Biochemist: The target is a Nudix hydrolase domain-containing protein from Streptosporangiaceae: MTSTVTRTTARVLLADAQDRILLFRFPAPEHWTAAHFWVTPGGGVDDGESLPAAAARELGEEIGLDVPEALLGPVVAWTSGPAELGEDLVEAVDWFFFLRVEAHTVDGSRQEELERSQISAHRWWTLDELARTDEEVFPVDLPRLLPGLFAGDVPAEPVRLPWRRGG

The starting minibinder is: DLEAQLQEIKAKAKAMDNYFKRKIRAVMEEMEEVAKSGGDDSPEELRKLSRHLDYLFFMMMIMQNLVEQKLEELEEEMEEEEEE

Computed backbone of the complex, before any changes:
Amino acid sequence: MTSTVTRTTARVLLADAQDRILLFRFPAPEHWTAAHFWVTPGGGVDDGESLPAAAARELGEEIGLDVPEALLGPVVAWTSGPAELGEDLVEAVDWFFFLRVEAHTVDGSRQEELERSQISAHRWWTLDELARTDEEVFPVDLPRLLPGLFAGDVPAEPVRLPWRRGG
Amino acid sequence: DLEAQLQEIKAKAKAMDNYFKRKIRAVMEEMEEVAKSGGDDSPEELRKLSRHLDYLFFMMMIMQNLVEQKLEELEEEMEEEEEE
């Protein structure tokens, strides 16, 4: 029995032919100062599930995009941060794949009830929009990461993204 | 003013922490009940509840990140004003 619990997600930096990435908007709880924030498609990795399997599953469920795991390629980035839950420490680890498609219309019909209730919008963001926005976007530091990926440069090792801005 | 903003963020952070703890506890209790029942649908129900728990942890961690970032920004602003 360990005193630290790791929660792992598999997420996708999904780009279209215009070098925009897809983000989902989630509402903040009513006592938070920001009204919402934006995150990549993805979610928790099931027991016994590989990272690429989880990423592919989430694309199918969240946006109706069915891709074989092999098309996801290697993990290109990751981030981690701690949190406390009662007496336990929780370490969150988010793993990011990069996938380019020509175009895709989000089809939310396969989203589970929880996702349908929480996702309030989706948007394809340009690099300029990501660099200029005052909105809360996770993961942080996308404007630094994305130009290389858009150019087809896959990192030799996954890039660690900051857990917080400036960090 | 900055001190008032700091106290407001701290109060919101506490409220948010309590909100997620309550929700997480409720899901965990439901998982225990489903596991005890042992019905034919229990594995699928447990999987759905586990994904709900993953969502709650993800949201909690995102919100903790936002709170920490805002607190750091306010503390830096307060330090700058004190130096004047």

Structural biologist: Every structure and binding outcome here comes from computation, not measurement.

Biochemist: The first step makes Y19E and D54E in the binder. Tyr19 grazes target His31, while Asp54 forms a salt bridge with target Arg7 and rests against Gly44. What happens?

Structural biologist: Predicted binding is essentially unchanged, so the start remains the working design. Glu19 has no steady contact, and Glu54 keeps the bridge, suggesting that either acid can reach Arg7.

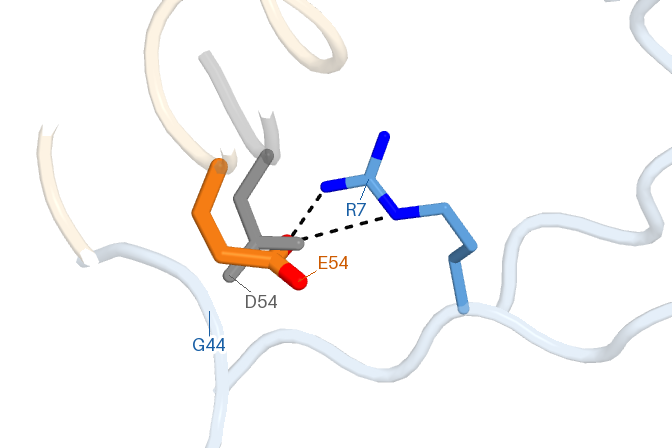
D54E, with the old side chain gray, the new one orange, and target Arg7 and Gly44 blue. Throughout, dashed lines are the polar contacts of just the one model drawn; some don't hold up in repeat predictions, and the text doesn't count them.

Biochemist: What about R51Q and V67T? Binder Arg51 pairs with target Asp46, Glu61 and Glu112, close to the positive Arg57. Binder Val67 touches target Trp32.

Structural biologist: The pair is predicted to be neutral and is dropped. Gln51 contacts Glu112, and Thr67 stays on Trp32. Less repulsion from Arg57, plus a new bridge from binder Arg47 to Glu112, may offset the lost bridges.

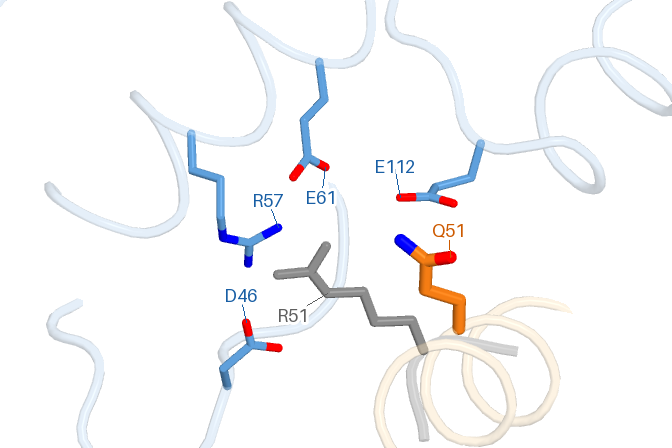
R51Q among target Asp46, Arg57, Glu61 and Glu112.

Biochemist: Next come M16L and Q69N. Binder Met16 skims target His31, and binder Gln69 lies against target Arg165.

Structural biologist: The prediction hardly moves, and neither is kept. Leu16 meets target Trp32, apparently adding little, while the shorter Asn69 still reaches Arg165.

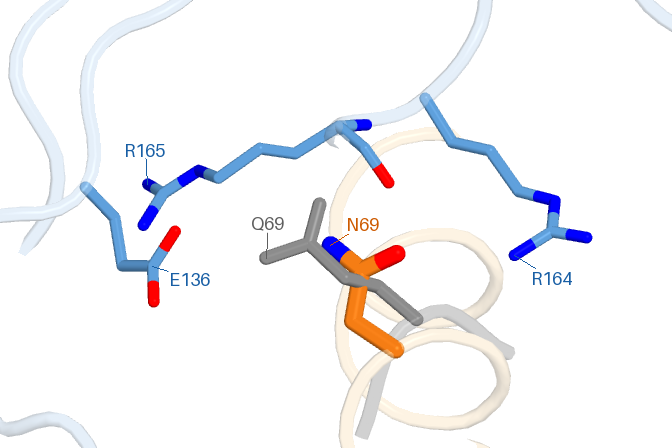
Q69N with target Glu136, Arg164 and Arg165.

Biochemist: And H52R alone? The histidine sits against target Leu114.

Structural biologist: It is predicted to be neutral, so the working design stands. Arginine touches the same leucine, and its charge finds no partner in this model.

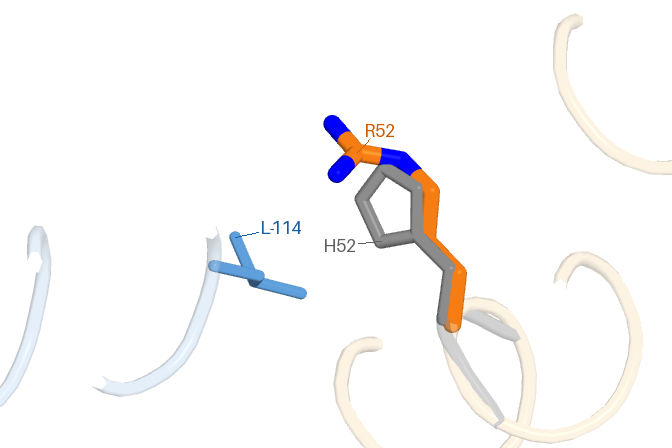
H52R beside target Leu114.

Biochemist: Then M61T and Q64L. Both original residues touch target Ala83, and the methionine also reaches Ala92 and Trp163.

Structural biologist: Predicted binding stays about level, and both are set aside. Thr61 retains Ala92 and Trp163, while Leu64 retains Ala83, which may be packing enough.

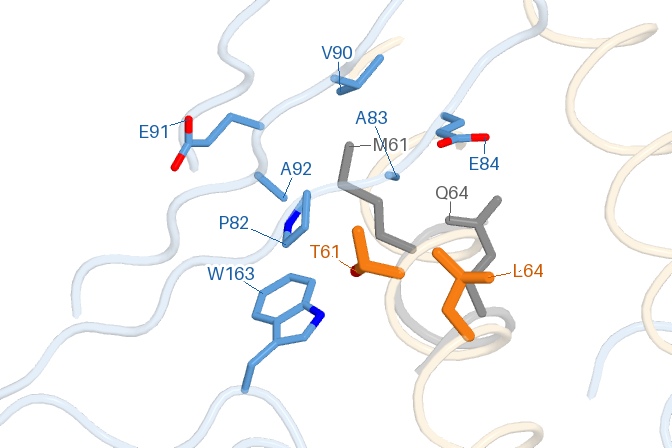
M61T and Q64L near target Ala83, Ala92 and Trp163.

Biochemist: How do Y19R and L66A fare? Binder Tyr19 only brushes target His31, and binder Leu66 contacts target Trp32, Glu136 and Phe138.

Structural biologist: Predicted binding is weaker, so both are discarded. The binder's placement is too uncertain to read new contacts. Alanine may leave a gap beside the aromatic rings, but Arg19 could also be responsible.

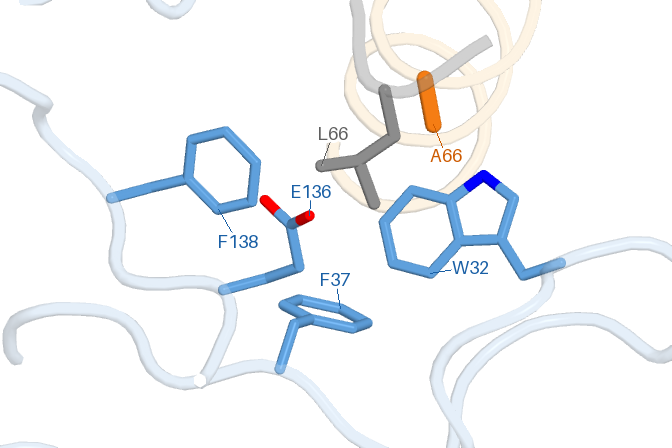
L66A with target Trp32, Phe37, Glu136 and Phe138.

Biochemist: Now K12M and Y55W. Binder Lys12 touches target Thr33. Binder Tyr55 lies against target Phe26, Leu114 and Gln118, hydrogen-bonding to that glutamine.

Structural biologist: Together they are predicted to be neutral and are left behind. Met12 scarcely reaches Thr33. Trp55 keeps the same neighbors without the hydrogen bond, hinting that the bond is dispensable.

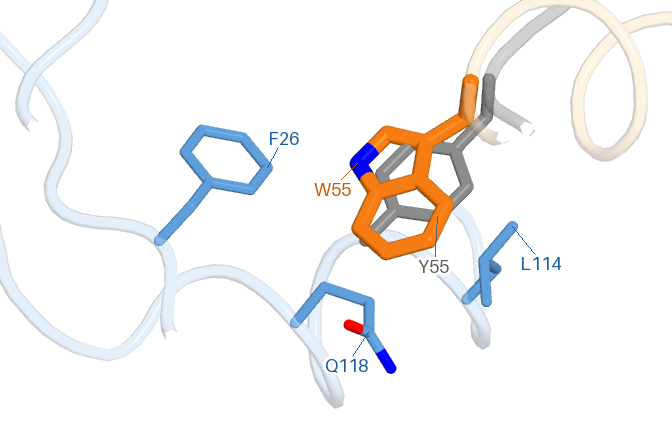
Y55W beside target Phe26, Leu114 and Gln118.

Biochemist: What does Y55L do, replacing that same tyrosine against target Phe26, Leu114 and Gln118?

Structural biologist: Predicted binding is stronger, and Y55L enters the working design. Leucine contacts target Phe26, Leu114 and Glu115. An aliphatic side chain may fit this partly hydrophobic patch more comfortably than the bulky rings of tyrosine or tryptophan.

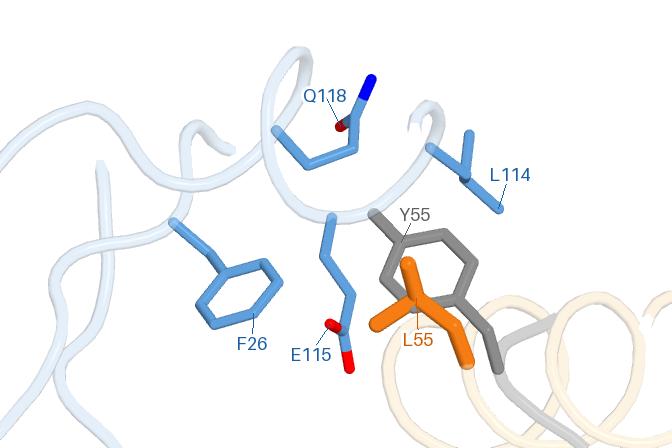
Y55L among target Phe26, Leu114, Glu115 and Gln118.

Biochemist: The next step tries D54N and M63Y. Binder Asp54 bridges to target Arg7 and touches Gly44, while binder Met63 meets target Ala28, Pro29, Trp32 and Phe37.

Structural biologist: No real change is predicted, so neither stays. Asn54 loses the bridge. Tyr63 gives up Trp32 but hydrogen-bonds to the backbone of target Pro27. Gains and losses may cancel.

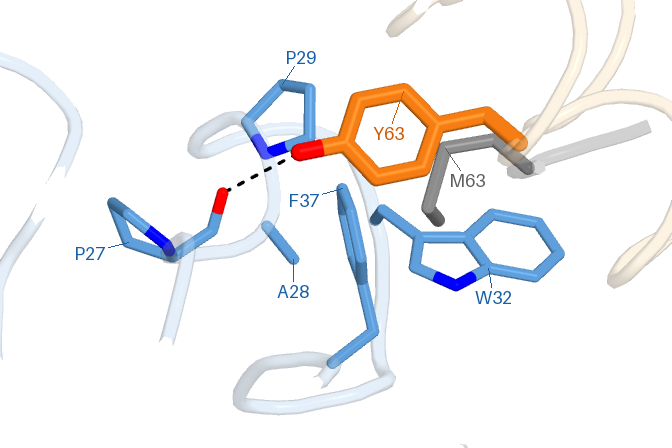
M63Y with target Pro27, Ala28, Pro29, Trp32 and Phe37.

Biochemist: And S50T with L55M? Binder Ser50 grazes target Arg7, and binder Leu55 sits against target Phe26, Leu114 and Glu115.

Structural biologist: This is predicted to be neutral, leaving the working design as it is. Thr50 makes no lasting contact. Met55 keeps leucine's partners and adds target Gln118, consistent with the patch suiting nonaromatic hydrophobic residues.

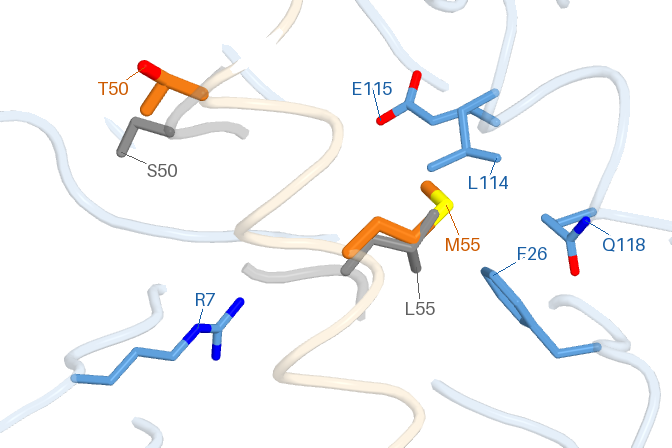
L55M and S50T near target Arg7, Phe26, Leu114, Glu115 and Gln118.

Biochemist: What about F57Y and M60Q? Binder Phe57 contacts target Arg7, Ala83 and Val90, while binder Met60 lightly touches target Ala83 and Glu84.

Structural biologist: The pair is predicted to be beneficial, and both carry forward. Tyr57 lies against target Arg7 and Leu85. Gln60 also meets Leu85 and hydrogen-bonds to the target backbone at Glu84 and Gly86. Its amide may secure that stretch as methionine cannot, though neither mutation is tested alone.

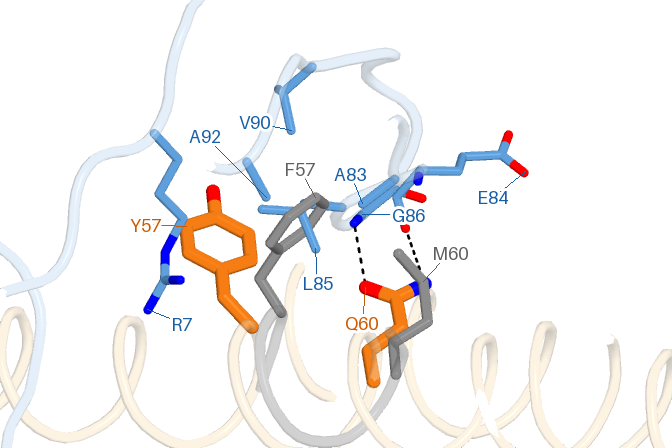
F57Y and M60Q with target Arg7, Glu84, Leu85 and Gly86.

Biochemist: Next are R51F and F58L. Binder Arg51 now bridges to target Asp46 and Glu61, touches Glu112 and lies near Arg57. Binder Phe58 rests on target Arg11 and Val39.

Structural biologist: They are predicted to be strongly deleterious and are rejected. No reliable arrangement of the complex emerges. The acidic patch may tolerate polar glutamine but not a phenyl ring, or leucine may fill position 58 poorly. This step cannot separate those possibilities.

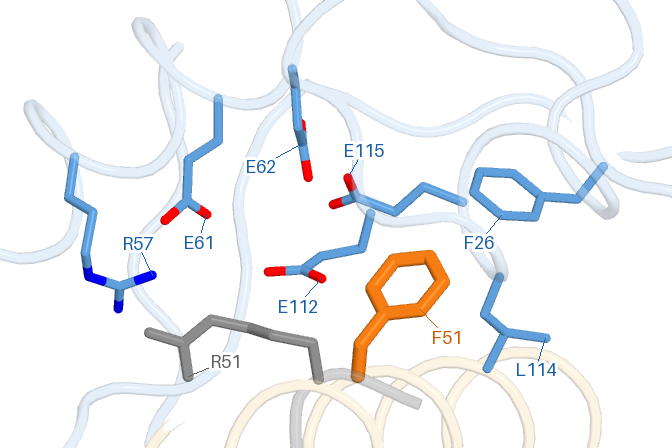
R51F among target Arg57, Glu61, Glu62, Glu112 and Glu115.

Biochemist: Then F58M and N65I. Binder Phe58 still touches target Arg11 and Val39. Binder Asn65 contacts target Trp163 and Arg164, with a hydrogen bond to the tryptophan.

Structural biologist: Predicted binding becomes stronger, so the working design takes both. Met58 contacts target Phe26, Phe37 and Val39. Ile65 loses the hydrogen bond but adds target Phe138. Better hydrophobic fit at either position is plausible, although binder Arg51 also trades its bridge to target Asp46 for Glu58 and Glu115.

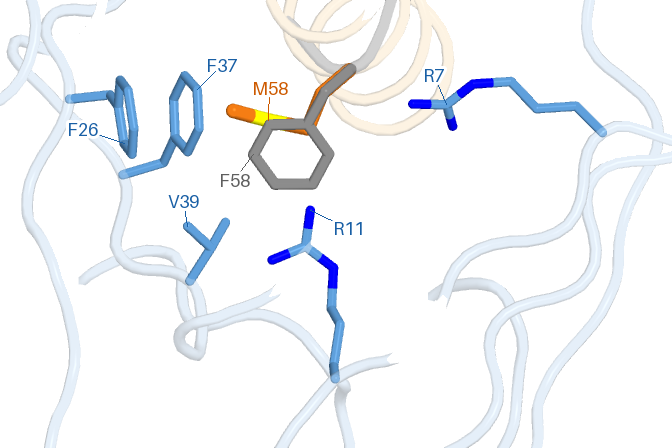
F58M with target Arg11, Phe26, Phe37 and Val39.

Biochemist: How about D17N with H52R? Binder Asp17 sits near the similarly negative target Glu84, and binder His52 touches target Leu114.

Structural biologist: This combination is predicted to be beneficial and is kept. Asn17 hydrogen-bonds to Glu84, probably relieving repulsion, while Arg52 adds a salt bridge to target Glu112. H52R alone was neutral earlier, but in a different design and without that bridge, so either mutation may contribute.

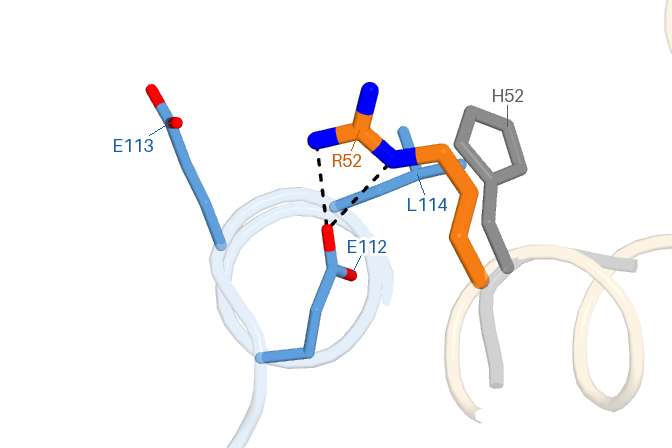
H52R beside target Glu112, Glu113 and Leu114.

Biochemist: And K12H with L66M? Binder Lys12 now touches target Trp32, and binder Leu66 meets target Thr33, Glu136 and Phe138.

Structural biologist: Predicted binding is much the same, so neither is adopted. His12 contacts target His31 and Trp32 and hydrogen-bonds to the Glu30 backbone. Met66 exchanges Thr33 for target Trp32 and Phe37. The contacts don't explain the lack of gain.

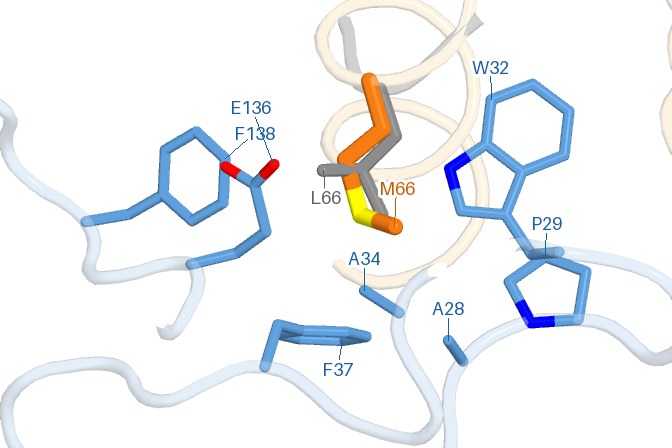
L66M among target Trp32, Phe37, Glu136 and Phe138.

Biochemist: Which design comes out best overall?

Structural biologist: The one carrying D17N, H52R, Y55L, F57Y, F58M, M60Q and N65I, whose predicted binding is far stronger than the start's: DLEAQLQEIKAKAKAMNNYFKRKIRAVMEEMEEVAKSGGDDSPEELRKLSRRLDLLYMMQMIMQILVEQKLEELEEEMEEEEEE

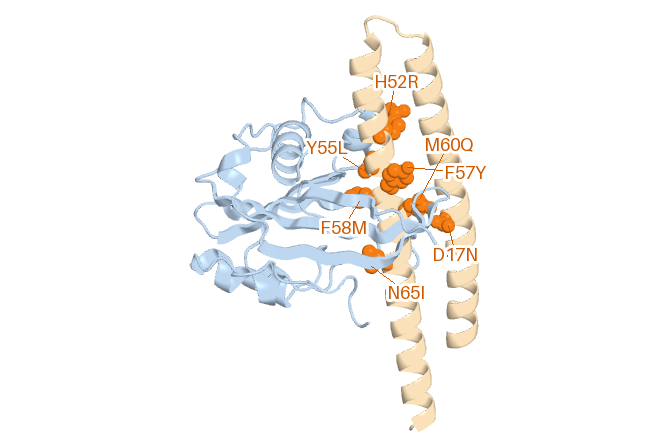
The final complex, with the target pale blue, the binder pale orange and the changed side chains as orange spheres.

Biochemist: So what does this target want from a binder?

Structural biologist: The predictions favor a hydrophobic face on the binder's second helix. The clearest preference is for leucine or methionine over tyrosine or tryptophan at 55, against target Phe26 and Leu114. Binder Met58, Ile62, Ile65 and Leu66 extend that face across target Phe37, Val39, Phe138 and Trp163, though Ile62 is never varied.

Around it, they favor matched polar groups: Tyr57 with Gln60 along target residues 84 to 86, a neutral amide at 17 facing target Glu84, and arginines at 51 and 52 facing the target's glutamates. These preferences rest largely on paired mutations, and glutamine is tolerated at 51 in the starting design.

They disfavor phenylalanine at 51 combined with leucine at 58, and alanine at 66 combined with arginine at 19. The cautious reading is to keep 51 polar and preserve hydrophobic reach at 58 and 66.